# Antibody recognition of an SCP2 domain

The target was an SCP2 domain-containing protein from Gammaproteobacteria.

Target sequence: MQDARELLTRLPLCFKPDAAGDLSMTAQYLTQHPVYITIENGHCSAHEGLARAPDVTFRIRDDHLIKLMTGRMRGITAFLTGRLKVEGNYRLAQKLQQVFDTSRLR

Starting antibody Fv, numbered sequentially along each chain: VH: EVQLVESGAEVKKPGSSVKVSCKASGGTSSINLFSWVRQAPGQGLEWMGRILREDGFARYAQKFQGRVTITADESTSTAYMELSSLRSEDTAVYYCARIEVPTLMLFMAYWGQGTTVTVSS VL: QSALTQPASVSGSLGQSVTISCTGTSSDIGGGFYVSWYQQHPGKAPNLMIYDTNRHSGVSNRFSGSKSGNTASLTISGLQAEDEADYYCSSLTTSQSIVFGGGTKLTVL

In silico complex, binder last:
């Protein structure tokens, strides 16, 4: 079936460069097998493991991440119920929501 | 467009409980978040807690944890706030507010008229 | 713990501009959480004016919001008599509570 690491490593395929503008940031997902996403100069890539200095860190169980990435749970619901914990820059977390179209992960 | 109508004023004795209702009408938001805010005479606004109606998940300000219960009835579009073990310092106007969440911003876009609760011995 | 810090009062003359500050910590405004501003006239419910830098529907363009570091600001230009009210800022926190500032009474001279 789907797993969280596979979904996160495919996240760059959902990237919308036009929406990102000149955004530069690193987002780290602390799932069972961590993945971090880098965005710079209209380009997005995924890397397994931990980033040295992420701008925002998401703590989430793999099963909740899968629901979030496949549209079975809303981001605001995950956040308000504590299923998704956001550390670091909250505004950058919001911007990330705007620069991906995750419909392709379903 | 969104209207919030609260229940009427109440006079209570110390040690009792009060339950205020807030009926919502209108709106097209897919997420229904209700917040309760009180204001003692001559004082500022004080957030008490909120409920995410679709999940029934409530979160309370630390000050009120253990004394406040917030619930919602989807069939009647009504939220409730119950405050127990009332003391004279709980005398206040109790407002309900509907939170809107465009792009993860939380703000209280619509407010009820307020319910005056007086606690006197 | 501490609410957002606002001046107790500010004043300005008709037609002038006034700025109301709202200072928080890294656990709220400084952590990137959005600030909203509410106006309250005596005896009435609060009314949303600004969320982050956006005006709520029907709010005059004389009202604007800004943010820098741990501080958000509400600026009211072209002061009018009806602007005399109490103003509150509010933010989400890292514990997912909502906090208010202590309020600022605006007097229009």
């Amino acid at each position: 079936m789907q797993d969280a690491r596979e979904l996160l490593t495919r996240l760059p395929l959902c990237f919308k460069p036009d929406a990102a503008g000149d955004l530069s940031m690193t987002a780290q997902y602390l799932t069972q097998h961590p993945v971090y996403i880098t965005i710079e100069n209209g380009h997005c890539s995924a890397h397994e493991g931990l980033a040295r200095a992420p701008d925002v860190t998401f703590r989430i169980r793999d099963d909740h991440l899968i629901k979030l990435m496949t549209g079975r749970m809303r981001g605001i619901t995950a956040f308000l119920t504590g299923r998704l914990k956001v550390e670091g820059n909250y505004r950058l977390a919001q911007k990330l929501q705007q620069v991906f179209d995750t419909s392709r992960l379903r | 467009e969104v209207q919030l109508v609260e229940s009427g004023a109440e006079v209570k004795k110390p040690g009792s409980s009060v339950k205020v209702s807030c009926k919502a009408s209108g709106g097209t938001s897919s997420i229904n978040l209700f917040s309760w805010v009180r204001q003692a005479p001559g004082q500022g606004l004080e957030w008490m807690g909120r409920i995410l109606r679709e999940d029934g998940f409530a979160r309370y300000a630390q000050k009120f944890q253990g004394r406040v219960t917030i619930t919602a009835d989807e069939s009647t579009s009504t939220a409730y706030m119950e405050l127990s073990s009332l003391r004279s310092e709980d005398t206040a106007v109790y407002y309900c507010a509907r939170i809107e969440v465009p792009t993860l911003m939380l703000f209280m876009a619509y407010w009820g008229q307020g319910t005056t609760v007086t606690v006197s011995s | 713990q501490s609410a957002l810090t606002q001046p107790a009062s500010v004043s300005g003359s008709l037609g002038q501009s006034v700025t109301i500050s709202c200072t928080g910590t890294s656990s709220d405004i400084g952590g990137g959480f959005y600030v909203s501003w509410y106006q309250q006239h005596p005896g009435k419910a609060p009314n949303l004016m600004i969320y982050d830098t956006n005006r709520h529907s029907g709010v005059s363009n004389r009202f604007s919001g800004s943010k820098s570091g741990n501080t958000a600001s509400l600026t009211i230009s072209g002061l009018q008599a009806e602007d005399e009210a109490d103003y509150y800022c509010s933010s989400l926190t890292t514990s997912q509570s909502i906090v208010f500032g202590g309020g600022t009474k605006l007097t229009v001279l």

Every structure and every effect on binding described here came from computation, not experiment.

## Heavy CDR3 and the target helices

In the first round, heavy L104→Y was predicted to bind worse than the starting design and was dropped. Leucine had rested against target I76, Y90, Q94 and Q97, with its backbone hydrogen-bonded to target Y90. Tyrosine reached target G75 and F79 and formed a hydrogen bond to Q97, but gave up both interactions with Y90. Neighboring heavy T103 also lost a hydrogen bond to target Q94, and these losses apparently outweighed the gains.

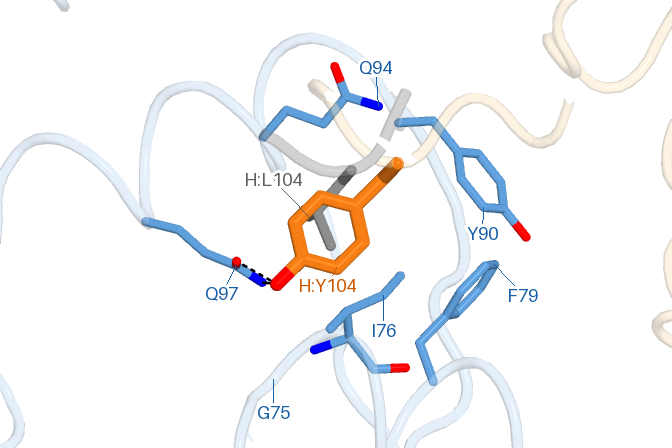
Heavy L104→Y beside target I76, F79, Y90, Q94 and Q97, with the old side chain gray, the new one orange and target residues blue. Dashes in these pictures mark polar contacts in a single prediction; the text counts only contacts that most of the models share.

Heavy L104→W, in round two, was expected to be a stronger binder and became the current lead. Like tyrosine, tryptophan reached target G75 and F79 and hydrogen-bonded to Q97, but it also preserved both interactions with Y90. Its broad indole ring, which carries an NH donor, probably suited this mixture of nonpolar and polar neighbors.

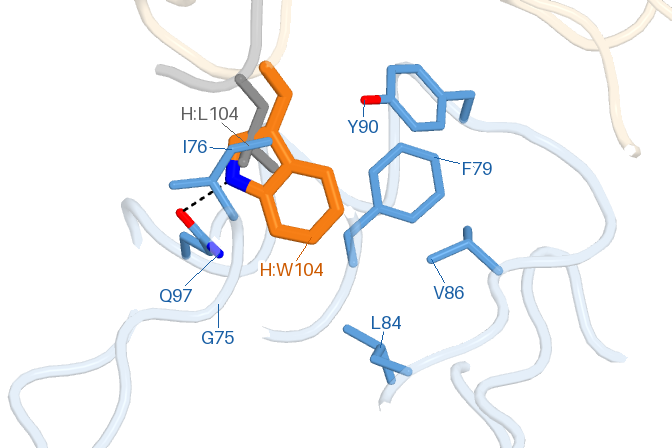
Heavy L104→W among target G75, I76, F79, Y90 and Q97.

## Light CDR3, heavy CDR2 and target residues 77–83

Round three tried light Q96→Y, which was predicted to bind far worse and was discarded. Glutamine had lain against target F79 and hydrogen-bonded to its backbone. The tyrosine could not be placed reliably, so the structural cause remained uncertain.

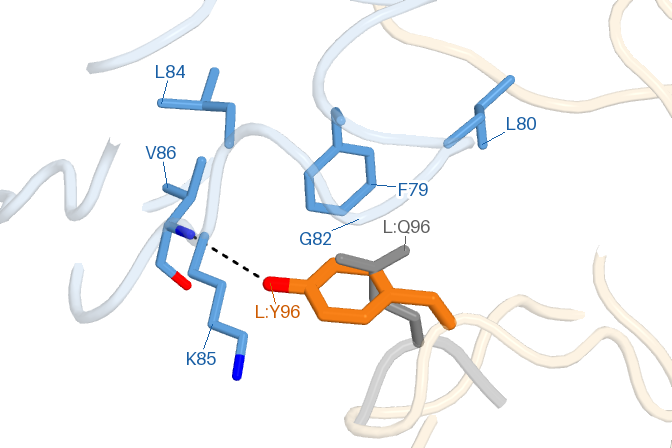
Light Q96→Y near target F79, L80 and L84.

With heavy D55→E in round four, the design was predicted to bind better, and the replacement joined heavy W104 in the current lead. Both acids touched target T81 and formed a salt bridge with R83, so their contacts did not explain the gain. Glutamate's extra methylene may have allowed a more relaxed geometry.

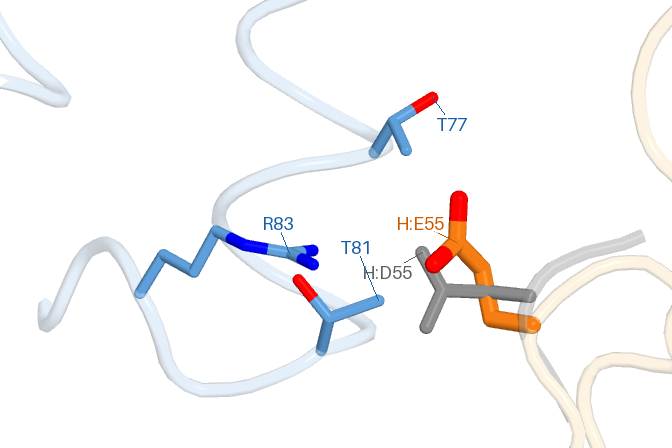
Heavy D55→E beside target T77, T81 and R83.

Round five combined heavy E55→Y + heavy W104→L + light F33→Y, giving an expected weaker binder that was not kept. Heavy Y55 touched target T77 in place of T81 and had no charge to pair with R83. Heavy L104 lacked tryptophan's reach and its hydrogen bond to target Q97, while light Y33 met target Y90 as phenylalanine had. The heavy replacements seemed the likelier causes, in keeping with the earlier comparison at position 104.

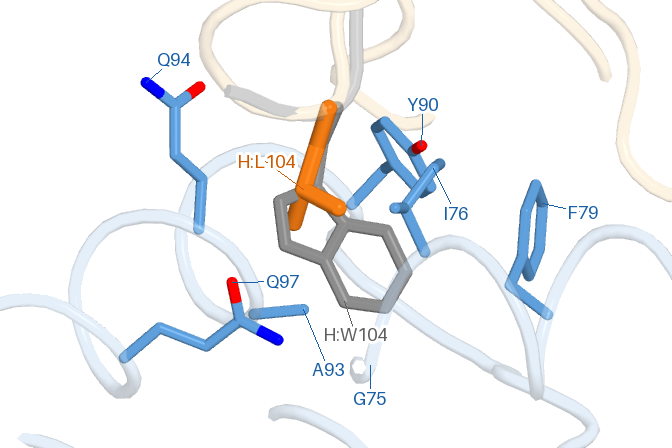
Heavy W104→L among target I76, F79, Y90, A93 and Q97.

Heavy L52→Y + heavy E55→D + heavy F57→E was predicted to bind far worse in round six, leaving the current lead in place. Heavy Y52 settled against target T77 and T81, where leucine had only grazed the surface, and heavy D55 kept the salt bridge to target R83. Heavy E57 largely lost the ring's contact with target T81. That loss, the shorter acid at 55 or crowded negative charge in the loop could each have contributed.

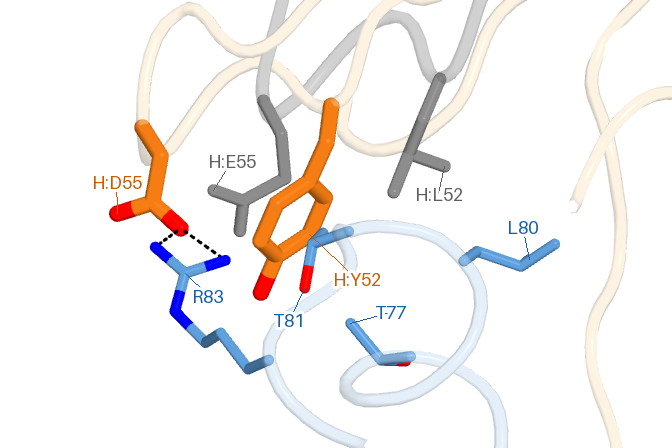
Heavy L52→Y + heavy E55→D near target T77, L80, T81 and R83.

In round seven, heavy F57→Y + heavy R59→G + heavy M105→T was predicted to bind about as well as the current lead and was not adopted. Tyrosine maintained a ring against target T81, and the other two positions had made little contact to begin with. New contacts from heavy L106 and light F33 may have offset losses elsewhere, including the hydrogen bond from light Q96 to target F79.

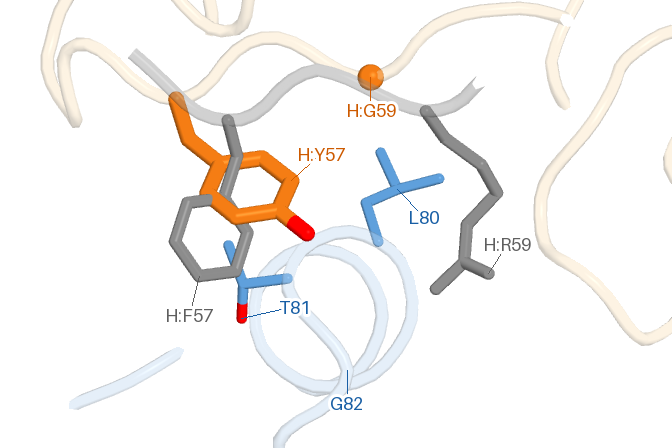
Heavy F57→Y + heavy R59→G near target L80, T81 and G82.

## Light CDR1 and heavy CDR3 around target Y90 and R91

Light G32→N, the replacement in round eight, was expected to make a much weaker binder and was rejected. The glycine backbone had hydrogen-bonded to target R91, whereas asparagine leaned against target N89. Heavy W104 also lost its hold on target Y90, and heavy T103 its hydrogen bond to target Q94. Adding a side chain here probably disturbed the seating of both chains.

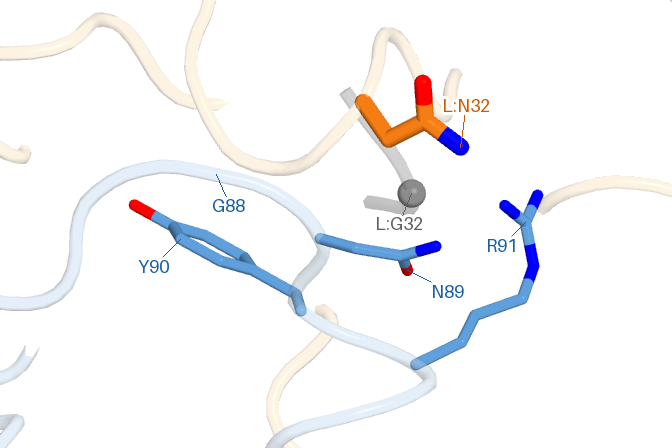
Light G32→N beside target N89, Y90 and R91.

Round nine brought heavy M105→G + light G31→R + light D52→S, which was predicted to bind far worse and was set aside. Light R31 touched target Y90 but lacked glycine's backbone-to-backbone hydrogen bond with it. Light S52 could not maintain the salt bridge to target R91, and the backbone bonds from light G32 and heavy W104 disappeared too. Since heavy M105 had only brushed target Q94, the light replacements were the more plausible causes.

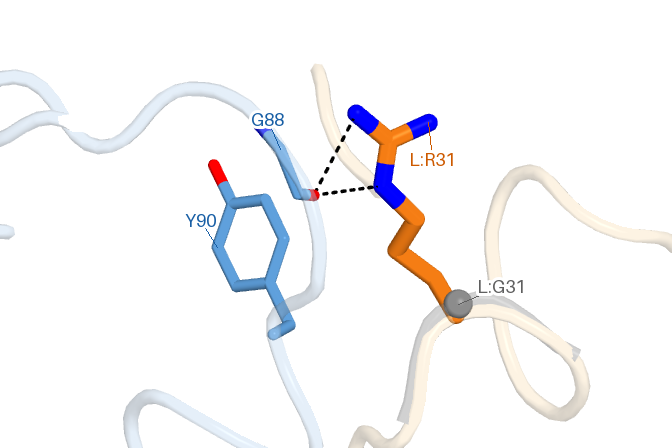
Light G31→R near target G88 and Y90, with the old binder superimposed on the new pose.

Heavy V101→I + heavy W104→I + light G32→N gave an expected much weaker binder in round ten, and the current lead stood. Heavy I101 met target I76 as valine had. Heavy I104 retained only contacts with target F79 and Y90, without hydrogen bonds, and light N32 again lacked the backbone bond to target R91. Given round eight, the asparagine alone might have accounted for much of the decline.

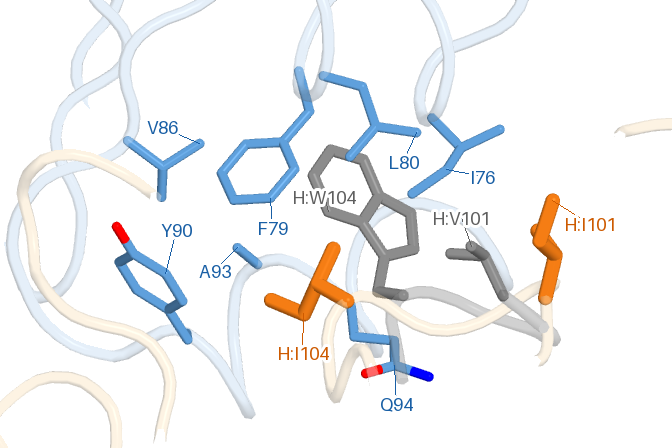
Heavy W104→I + heavy V101→I among target I76, F79, Y90 and Q94.

Round eleven tested heavy W104→T alone. It was predicted to bind worse, so tryptophan stayed. Threonine kept the backbone bond to target Y90, touched I76 and hydrogen-bonded to Q94, but no longer reached G75, F79, A93 or Q97. A small polar side chain apparently could not replace the indole's coverage.

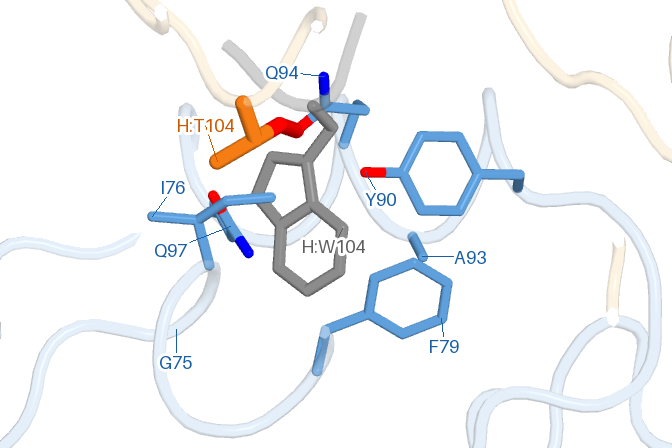
Heavy W104→T among target I76, F79, Y90, Q94 and Q97.

## The CDR3 loops near target F79 and Q94

In round twelve, heavy M105→S + light Y34→A + light Q96→V was predicted to bind far worse and was not carried forward. Light A34 lost tyrosine's contacts with target Y90 and R91 and its hydrogen bond to Q94. Light V96 touched target F79 and L80 but had no amide to bond with the F79 backbone. Heavy S105 gave up only a marginal contact, while heavy W104 lost target G75, I76 and its bond to Y90. No single cause could be separated.

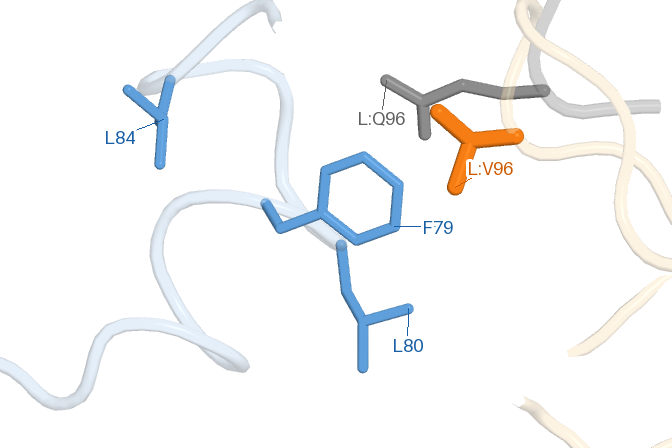
Light Q96→V beside target F79, L80 and L84.

Heavy F57→H + heavy T103→G + light Q96→N, in round thirteen, was expected to be a stronger binder, and all three replacements entered the current lead. Histidine kept a ring against target T81. Asparagine preserved both interactions with target F79 and added contact with L80. Glycine surrendered threonine's hydrogen bond to target Q94, and light Y34 lost its own, but the heavy W104 backbone gained one. Light F33 also took over a contact with target F79 as heavy W104 left it. The interface may have settled more favorably, though no one replacement could be credited.

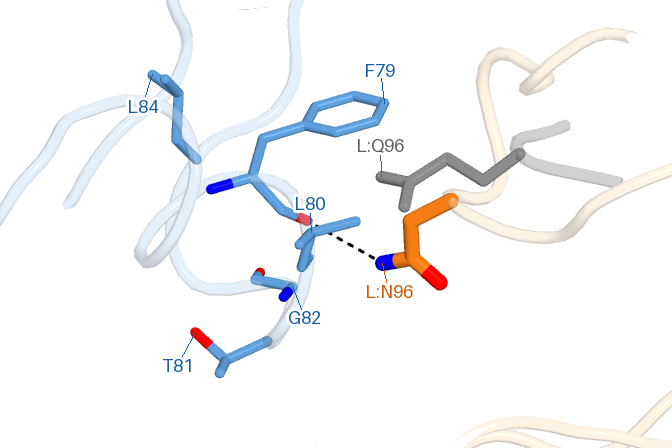
Light Q96→N near target F79, L80, T81 and L84.

## The target arginines R91 and R74

Round fourteen isolated light D52→S, which was predicted to bind far worse and was discarded. Aspartate had formed a salt bridge with target R91, whereas serine made no lasting contact. Hydrogen bonds gained by heavy H57 and G103 did not compensate, suggesting that the charge pair mattered greatly, perhaps because positively charged light K67 also lay near that arginine.

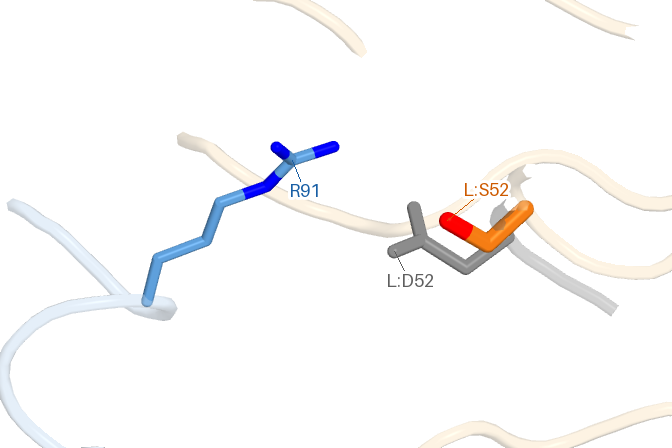
Light D52→S beside target R91.

Heavy V101→Y was expected to yield a weaker binder in round fifteen, and valine was retained. Both residues touched target I76, but tyrosine lost the backbone hydrogen bond to target R74. Heavy W104 also lost its contact with target L84 and its backbone bond to Q94. The larger ring probably shifted the loop, at a cost that a new salt bridge between heavy E54 and target R74 did not repay.

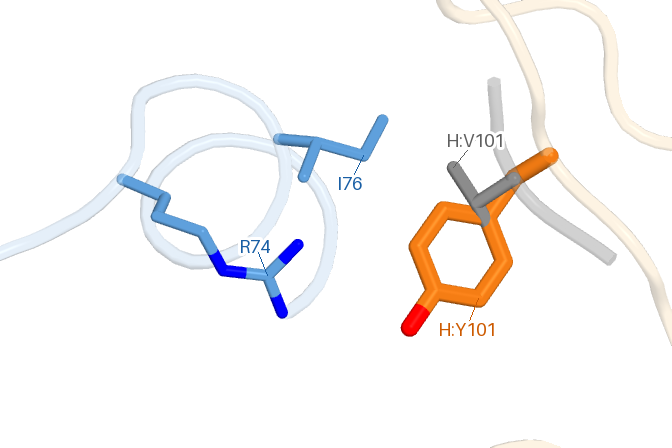
Heavy V101→Y beside target R74 and I76.

## The whole interface

The best design came from round thirteen and was predicted to bind far better than the start. It carried heavy D55→E + heavy F57→H + heavy T103→G + heavy L104→W + light Q96→N.

Final sequence: VH: EVQLVESGAEVKKPGSSVKVSCKASGGTSSINLFSWVRQAPGQGLEWMGRILREEGHARYAQKFQGRVTITADESTSTAYMELSSLRSEDTAVYYCARIEVPGWMLFMAYWGQGTTVTVSS VL: QSALTQPASVSGSLGQSVTISCTGTSSDIGGGFYVSWYQQHPGKAPNLMIYDTNRHSGVSNRFSGSKSGNTASLTISGLQAEDEADYYCSSLTTSNSIVFGGGTKLTVL

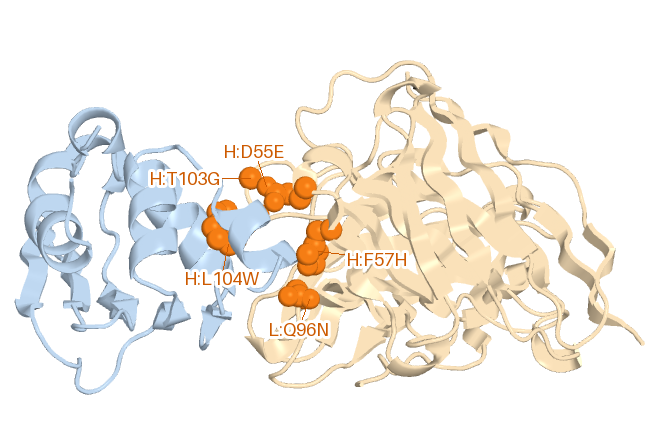
The final complex, with the target pale blue, the binder pale orange and side chains that differ from the start shown as orange spheres.

The predictions favored tryptophan at heavy 104, spanning target I76, Y90 and Q94 while hydrogen-bonding to Q97. They favored acids opposite two target arginines: aspartate at light 52 for R91 and glutamate at heavy 55 for R83. Glycine was preferred at light 32, where the backbone bonded to target R91. Less directly, combined replacements supported glycine at light 31 and tyrosine at light 34 beside target Y90, an amide at light 96 for the target F79 backbone, and a ring at heavy 57 against target T81.

The predictions disfavored smaller residues at heavy 104, tyrosine at heavy 101 or light 96, and loss of either salt bridge. Added contacts seldom made up for breaking the backbone hydrogen bonds to target Y90 and R91.